# Substitutions in a minibinder against a rhodanese domain

A lone phenylalanine is the only aromatic residue at the binding site on this rhodanese domain-containing protein from Erysipelotrichaceae. It shares a helix with aliphatic and charged side chains, and a 78-residue minibinder meets the site with two helices and a terminal loop. All structures and effects described here are computational predictions, not measurements.

Target sequence: MLDEQPLIIDVRQPDEFAHGHIPGAINVPLTDIVELTLEDEAILVCQTGRQSFAAKLILDDKGFRTKRMVNGMLQWEGPLE

Starting binder: NNYVSLNLRITIKGVTITISVPGKKEKGESLRKALIKLLIKAIEEVKKYPKKEQNKILDKVADKIEEMMKKYGVEPPQ

Predicted complex (target, then binder):
Amino acid sequence: MLDEQPLIIDVRQPDEFAHGHIPGAINVPLTDIVELTLEDEAILVCQTGRQSFAAKLILDDKGFRTKRMVNGMLQWEGPLE
Amino acid sequence: NNYVSLNLRITIKGVTITISVPGKKEKGESLRKALIKLLIKAIEEVKKYPKKEQNKILDKVADKIEEMMKKYGVEPPQ
């Protein structure tokens, strides 16, 4: 199956992710972000935008292409998984 | 000589995390790189705390890093 959806990385802690996340998102907590490598652009999400700011800073420094949801899950109006 | 000390100090429930990283503007190491080192060190330190405390500490780390970027004129990510 081809996955043509944007890669969404949820940097919240696993318990937050389990309680509801954007469909298809992958959980990579901020505490694990240093180890992450990306092949394609990713959209970074956290609850309010604060931790995804930190994640983007680290990933951009490693040369990866990222965007983030500025207000995090607070701005998400779609379904949850 | 443009050396600065980048200091992160976060206190939660009477416990204080203090991390310092030197930054050099003139030696090819940018203040941005120094702030990223500080952030990474802070994340490593946060892992030593109970999982239920980590979110509050990480929020404060992110806030402080952004504050220091503004203080030292370093462009934040979009």

Substitutions always refer to the binder, and each candidate is built on, and compared with, the best design so far.

## I36K and D63E

I36, in the first helix, rests on target L57 and D61, while D63, in the second, pairs with target R50. Put simply, these substitutions are predicted to loosen binding. K36 reaches target I58 and forms a salt bridge with D61 but leaves L57, and E63 only grazes R50. Either loss could outweigh the new ion pair.

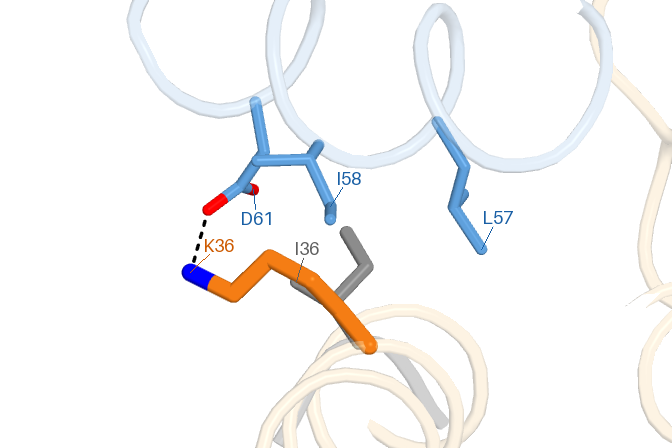
I36K beside target L57, I58 and D61, with the old side chain gray, the new one orange and target residues blue. In every panel, a dashed line is a polar contact in that particular model; the text goes by what most predictions agree on, which may be fewer bonds.

## I43E and L58F

I43, in the first helix, covers target L30 and T31, and L58, in the second, touches target L30 and Q51. The expected effect on affinity is detrimental. F58 adds contact with T31, but E43 keeps only L30, and binder D59 loses its salt bridge. A carboxylate against leucine is a plausible cost.

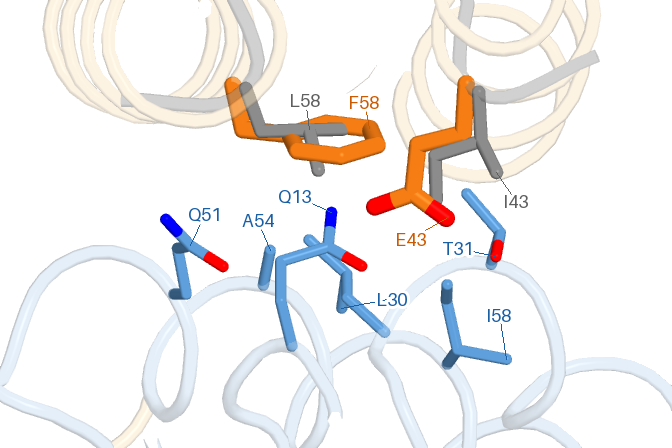
L58F and I43E near target L30, T31 and Q51.

## L31K and E66R

L31, in the first helix, has no lasting target contact, and E66, in the second, lies against target F53. These substitutions strengthen predicted binding and are carried forward. K31 stays off the target, while R66 keeps the F53 contact. Arginine can interact favorably with aromatic rings, but it also approaches the like-charged target R68, so the gain is not clearly explained.

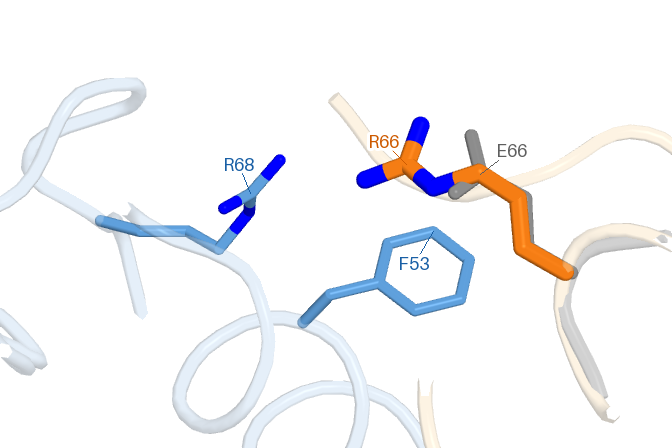
E66R with target F53 and R68.

## I36H and D63E

Here I36, against target L57 and D61, and D63, paired with target R50, are examined again. Modelled binding is diminished. H36 hydrogen-bonds to D61 and touches target I58 but, like lysine, leaves L57. E63 bridges to R50 while binder D59 ceases to. Both polar replacements at 36 came with D63E, so their effects cannot be separated from it.

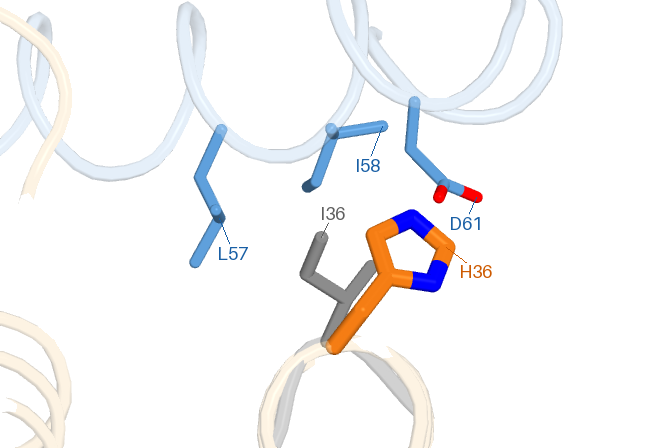
I36H with target L57, I58 and D61.

## K33R and D59E

K33, in the first helix, pairs with target D61, and D59, in the second, engages target R50 and Q51. Predicted binding persists essentially unchanged, and neither substitution is kept. Both salt bridges survive, which may offset the hydrogen bond to Q51 that E59 fails to make.

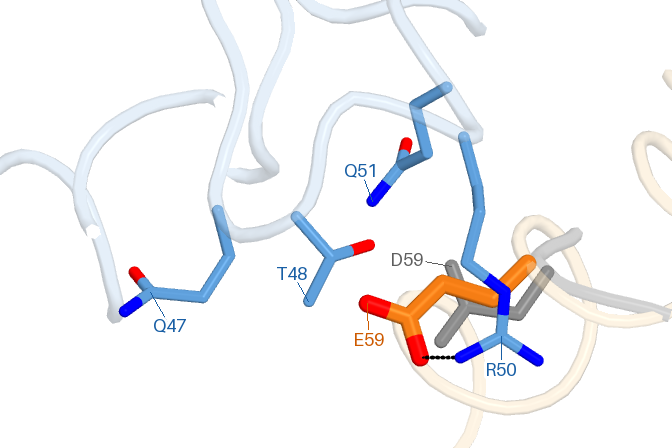
D59E near target R50 and Q51.

## L39F and I65L

L39, in the first helix, nestles among target A54, L57 and I58, while I65, in the second, brushes L57. Computed binding strength seems lower than for the best design so far. L65 gains packing against A54 and L57, but F39 loses L57, suggesting that a rigid ring fits less well than leucine.

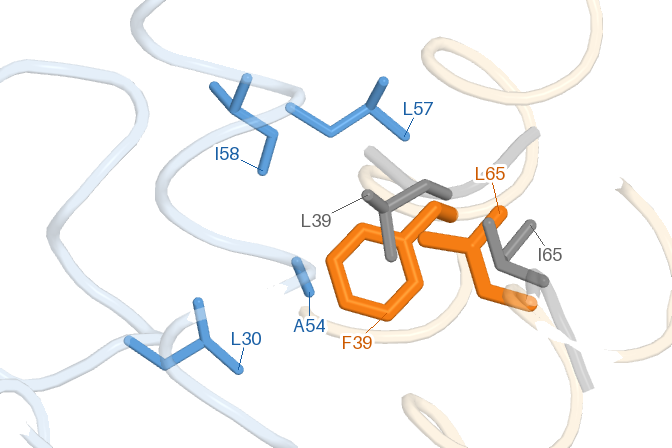
L39F and I65L among target A54, L57 and I58.

## L39I and K60L

L39 contacts target A54, L57 and I58, and K60, in the second helix, sits near the like-charged target R50. This pair is predicted to make the binder hold less tightly. L60 removes the possible repulsion, but I39 no longer reaches A54. Side-chain shape at 39 probably matters as well as hydrophobicity.

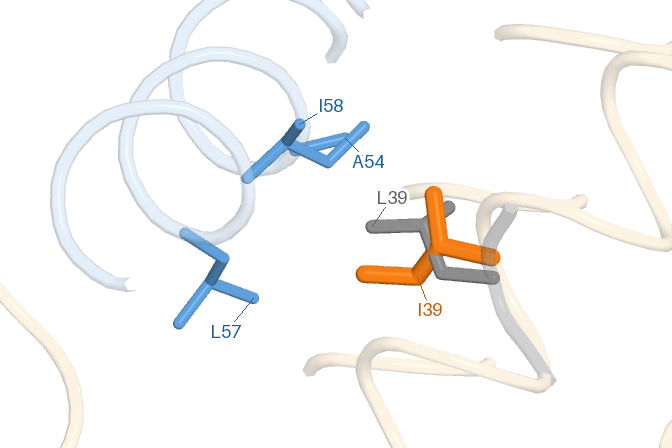
L39I with target A54, L57 and I58.

## K33E, L58F and P76V

K33 pairs with target D61, L58 touches target L30 and Q51, and P76, in the terminal loop, meets target F53. No clear effect on affinity is expected, and the candidate is set aside. E33 disengages, but binder R32 takes over the salt bridge, perhaps compensating. F58 adds target T31, and V76 stays on F53.

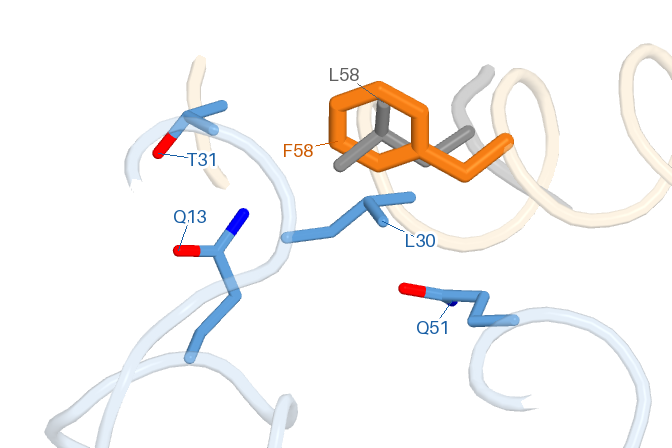
L58F with target L30, T31 and Q51.

## K47Y and N55T

K47, in the first helix, hydrogen-bonds to the backbone of target T31, and N55, in the second, contacts target Q13 and Q51. The substitutions leave predicted binding about as it is and are not retained. Y47 preserves the backbone bond, while T55 bonds to target E16 and keeps a backbone-mediated link to Q51. These polar contacts appear exchangeable.

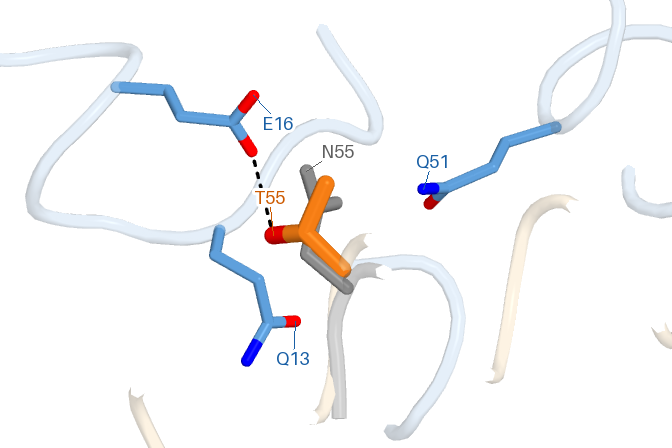
N55T with target Q13, E16 and Q51.

## I36V and E53L

I36 rests on target L57 and D61, whereas binder E53, in the second helix, has no persistent partner on the target. Modelled binding is enhanced, and both substitutions are kept. V36 adds target I58 without giving up either contact, and L53 remains off the interface. The smaller side chain may seat better, although E53L could act indirectly.

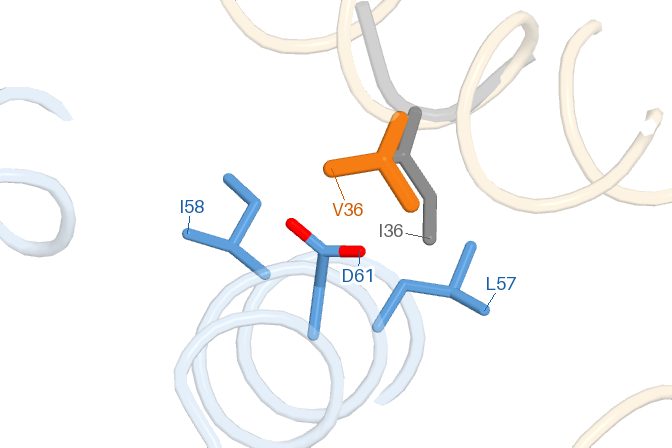
I36V with target L57, I58 and D61.

## V36I and A62S

V36 touches target L57, I58 and D61, and A62, in the second helix, lies against target R50. Computed binding stays about level, so V36 and A62 remain. I36 loses I58, and S62 only skims its surroundings. That isoleucine returns without evident cost cautions against crediting valine alone for the preceding gain.

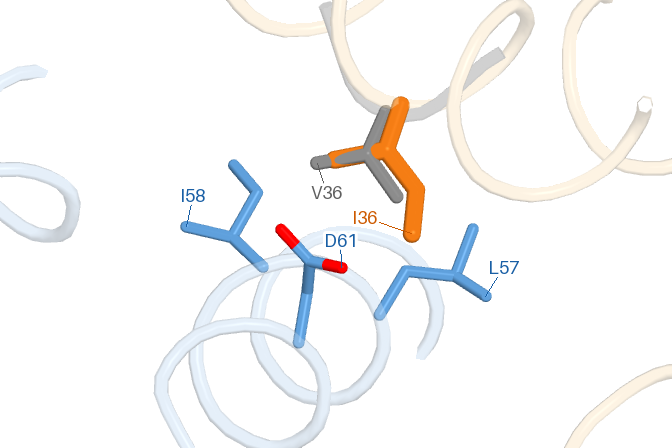
V36I with target L57, I58 and D61.

## V4I, I19L and P76I

V4, in a loop, and I19, in the second strand, make no regular target contact, while P76 meets target F53. Predicted binding strength is higher, and all three are carried forward. I76 still lies on F53, and the other two stay off the target. Isoleucine may cover the ring better, but the contacts do not establish a cause.

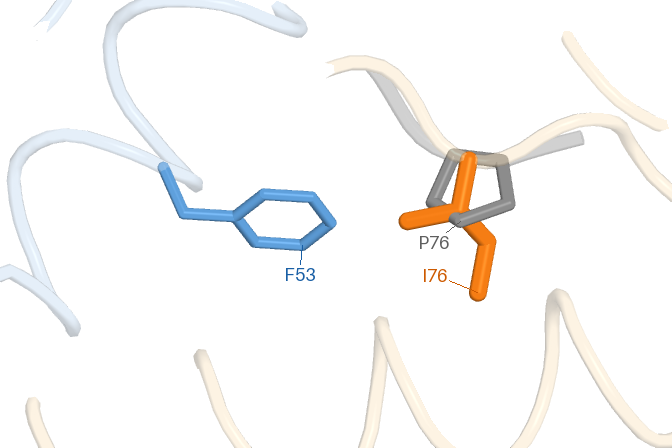
P76I against target F53.

## V36L and K47R

V36 contacts target L57, I58 and D61, and K47 holds target T31. Put simply, the modelled grip on the target slackens. L36 keeps all three partners, and R47 even adds a salt bridge to target D32. The contacts do not account for the decline.

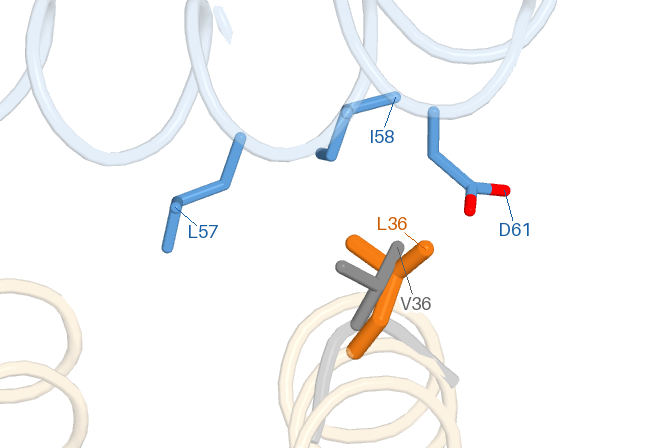
V36L with target L57, I58 and D61.

## I40L and K60G

I40, in the first helix, lies against target V34 and I58, and K60 is near target R50. The expected effect on affinity is negligible, and neither is adopted. L40 keeps both partners, though binder V36 loses I58. Removing the charge at 60 again brings no evident benefit.

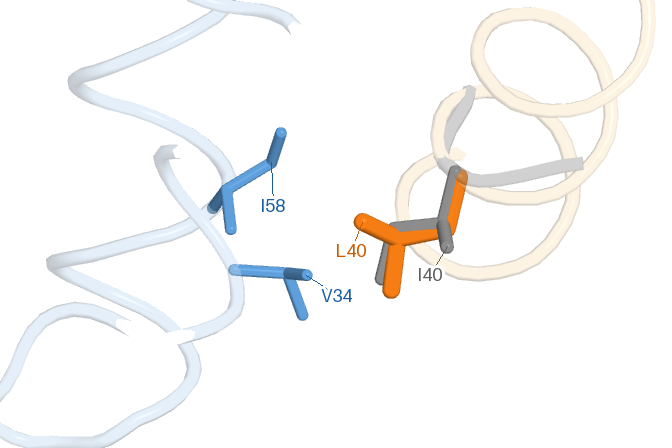
I40L with target V34 and I58.

## K33N, A62D and I65M

K33 pairs with target D61, while A62 lightly touches target R50, F53 and A54, and I65 grazes target L57. Together the substitutions greatly weaken predicted binding. N33 loses the salt bridge, and M65 makes only faint contact. D62 presses against R50 and F53 and hydrogen-bonds to the A54 backbone. Burying this carboxylate may be costly, compounding the lost ion pair.

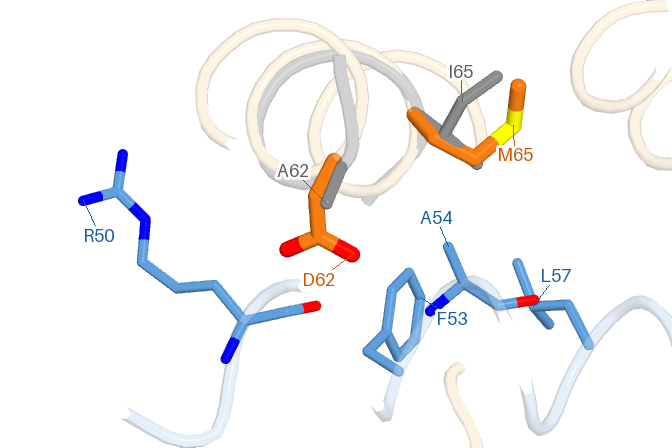
A62D and I65M with target R50, F53, A54 and L57.

## D59I and D63Y

Both aspartates form salt bridges with target R50, and D59 also hydrogen-bonds to target Q51. Modelled binding is diminished by their replacement. I59 contacts both residues without polar bonds, and Y63 scarcely reaches R50. The arginine loses both acidic partners, the likely cause.

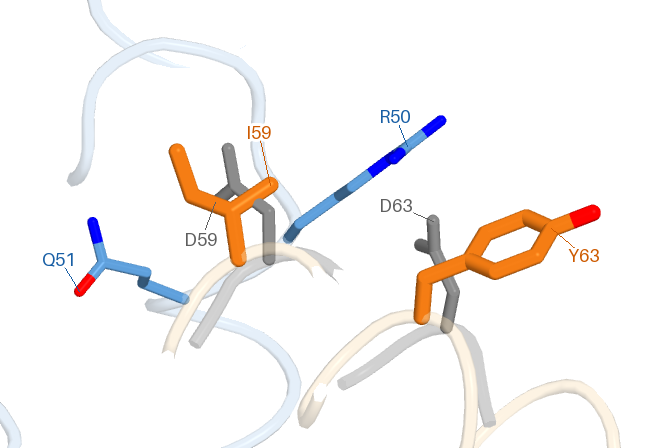
D59I and D63Y with target R50 and Q51.

## L39A and D59E

L39 packs against target A54, L57 and I58, and D59 engages target R50 and Q51. For this variant, predicted binding deteriorates. A39 loses all steady contact, while E59 keeps its salt bridge but not the Q51 hydrogen bond. Since D59E was tolerated alongside K33R, the shortened side chain at 39 is the likelier culprit.

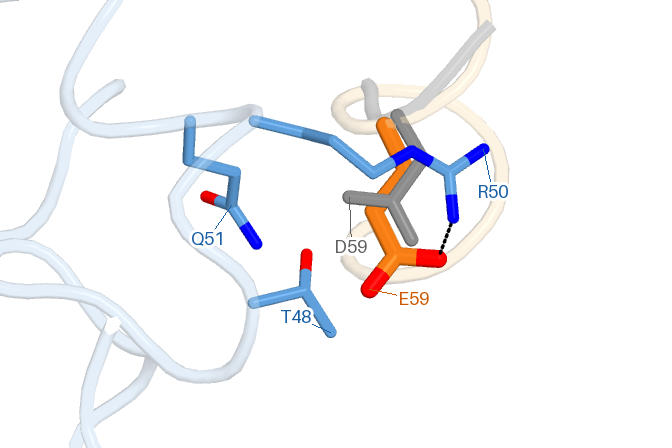
D59E beside target T48, R50 and Q51.

## L58F and D59F

L58 touches target L30 and Q51, next to D59 with its bonds to target R50 and Q51. Computed binding strength is far lower. F58 shifts from Q51 to target T31, F59 makes neither polar bond, and binder K47 loses its hydrogen bond to T31. L58F was tolerated in one earlier combination, so the lost aspartate, or crowding by adjacent rings, probably dominates.

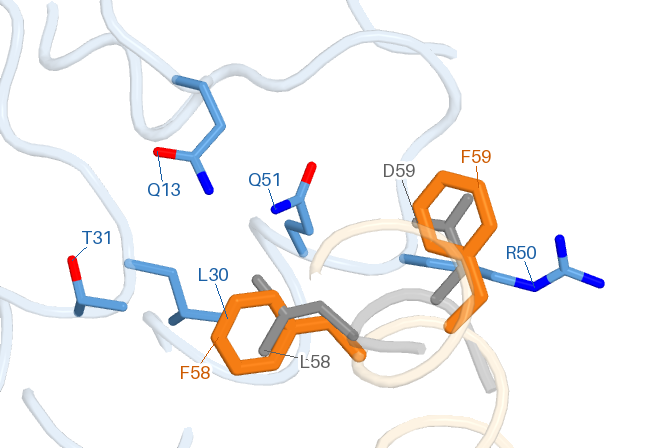
L58F and D59F with target L30, T31, R50 and Q51.

## R32G and I76E

R32, in the first helix, brushes target L57 and D60, and I76 lies on target F53. Binding is predicted to be much as before, and the substitutions are not kept. G32 makes no stable contact, and E76 still touches F53, although binder P77 loses that ring and Q78 its bond to target R68. The terminal loop seems forgiving.

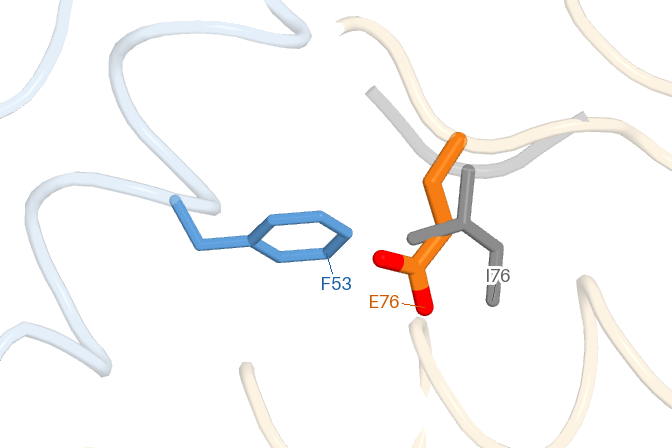
I76E against target F53.

## What the predictions favor

The best design overall combines V4I, I19L, L31K, I36V, E53L, E66R and P76I. It is predicted to bind far better than the starting binder, with a confidently modelled interface.

Final binder: NNYISLNLRITIKGVTITLSVPGKKEKGESKRKALVKLLIKAIEEVKKYPKKLQNKILDKVADKIREMMKKYGVEIPQ

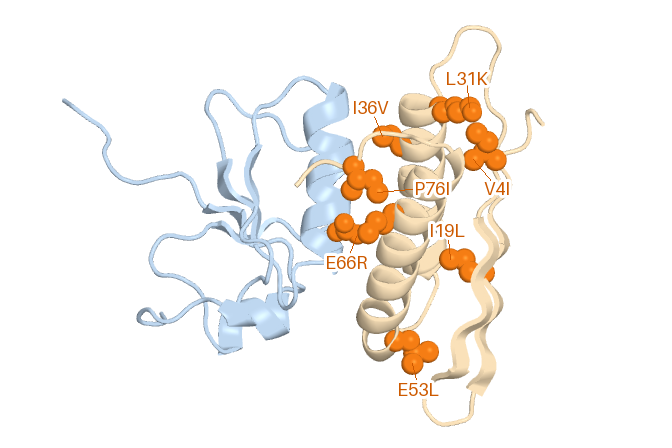
The final complex, with the target pale blue, the binder pale orange and side chains that differ from the start as orange spheres.

The predictions favor aliphatic side chains over target L30, V34, A54, L57 and I58. On the binder, this means leucine at 39, valine or isoleucine at 36, isoleucine or leucine at 40, and the original I43 and L58. Target F53 is covered by binder R66, M69, I76 and P77, with considerable latitude at 76.

Around this core, target R50 appears to want acidic partners at binder 59 and 63, and target D61 a basic one at 33 or nearby. Hydrogen-bonding side chains at binder 47 and 55 serve target T31, E16 and Q51.

Although the substitutions were never tested singly, the results argue against reshaping L39, putting lysine, histidine or leucine at 36, introducing acids at 43 or 62, and making 59 hydrophobic. An added salt bridge alone is no assurance of stronger predicted binding.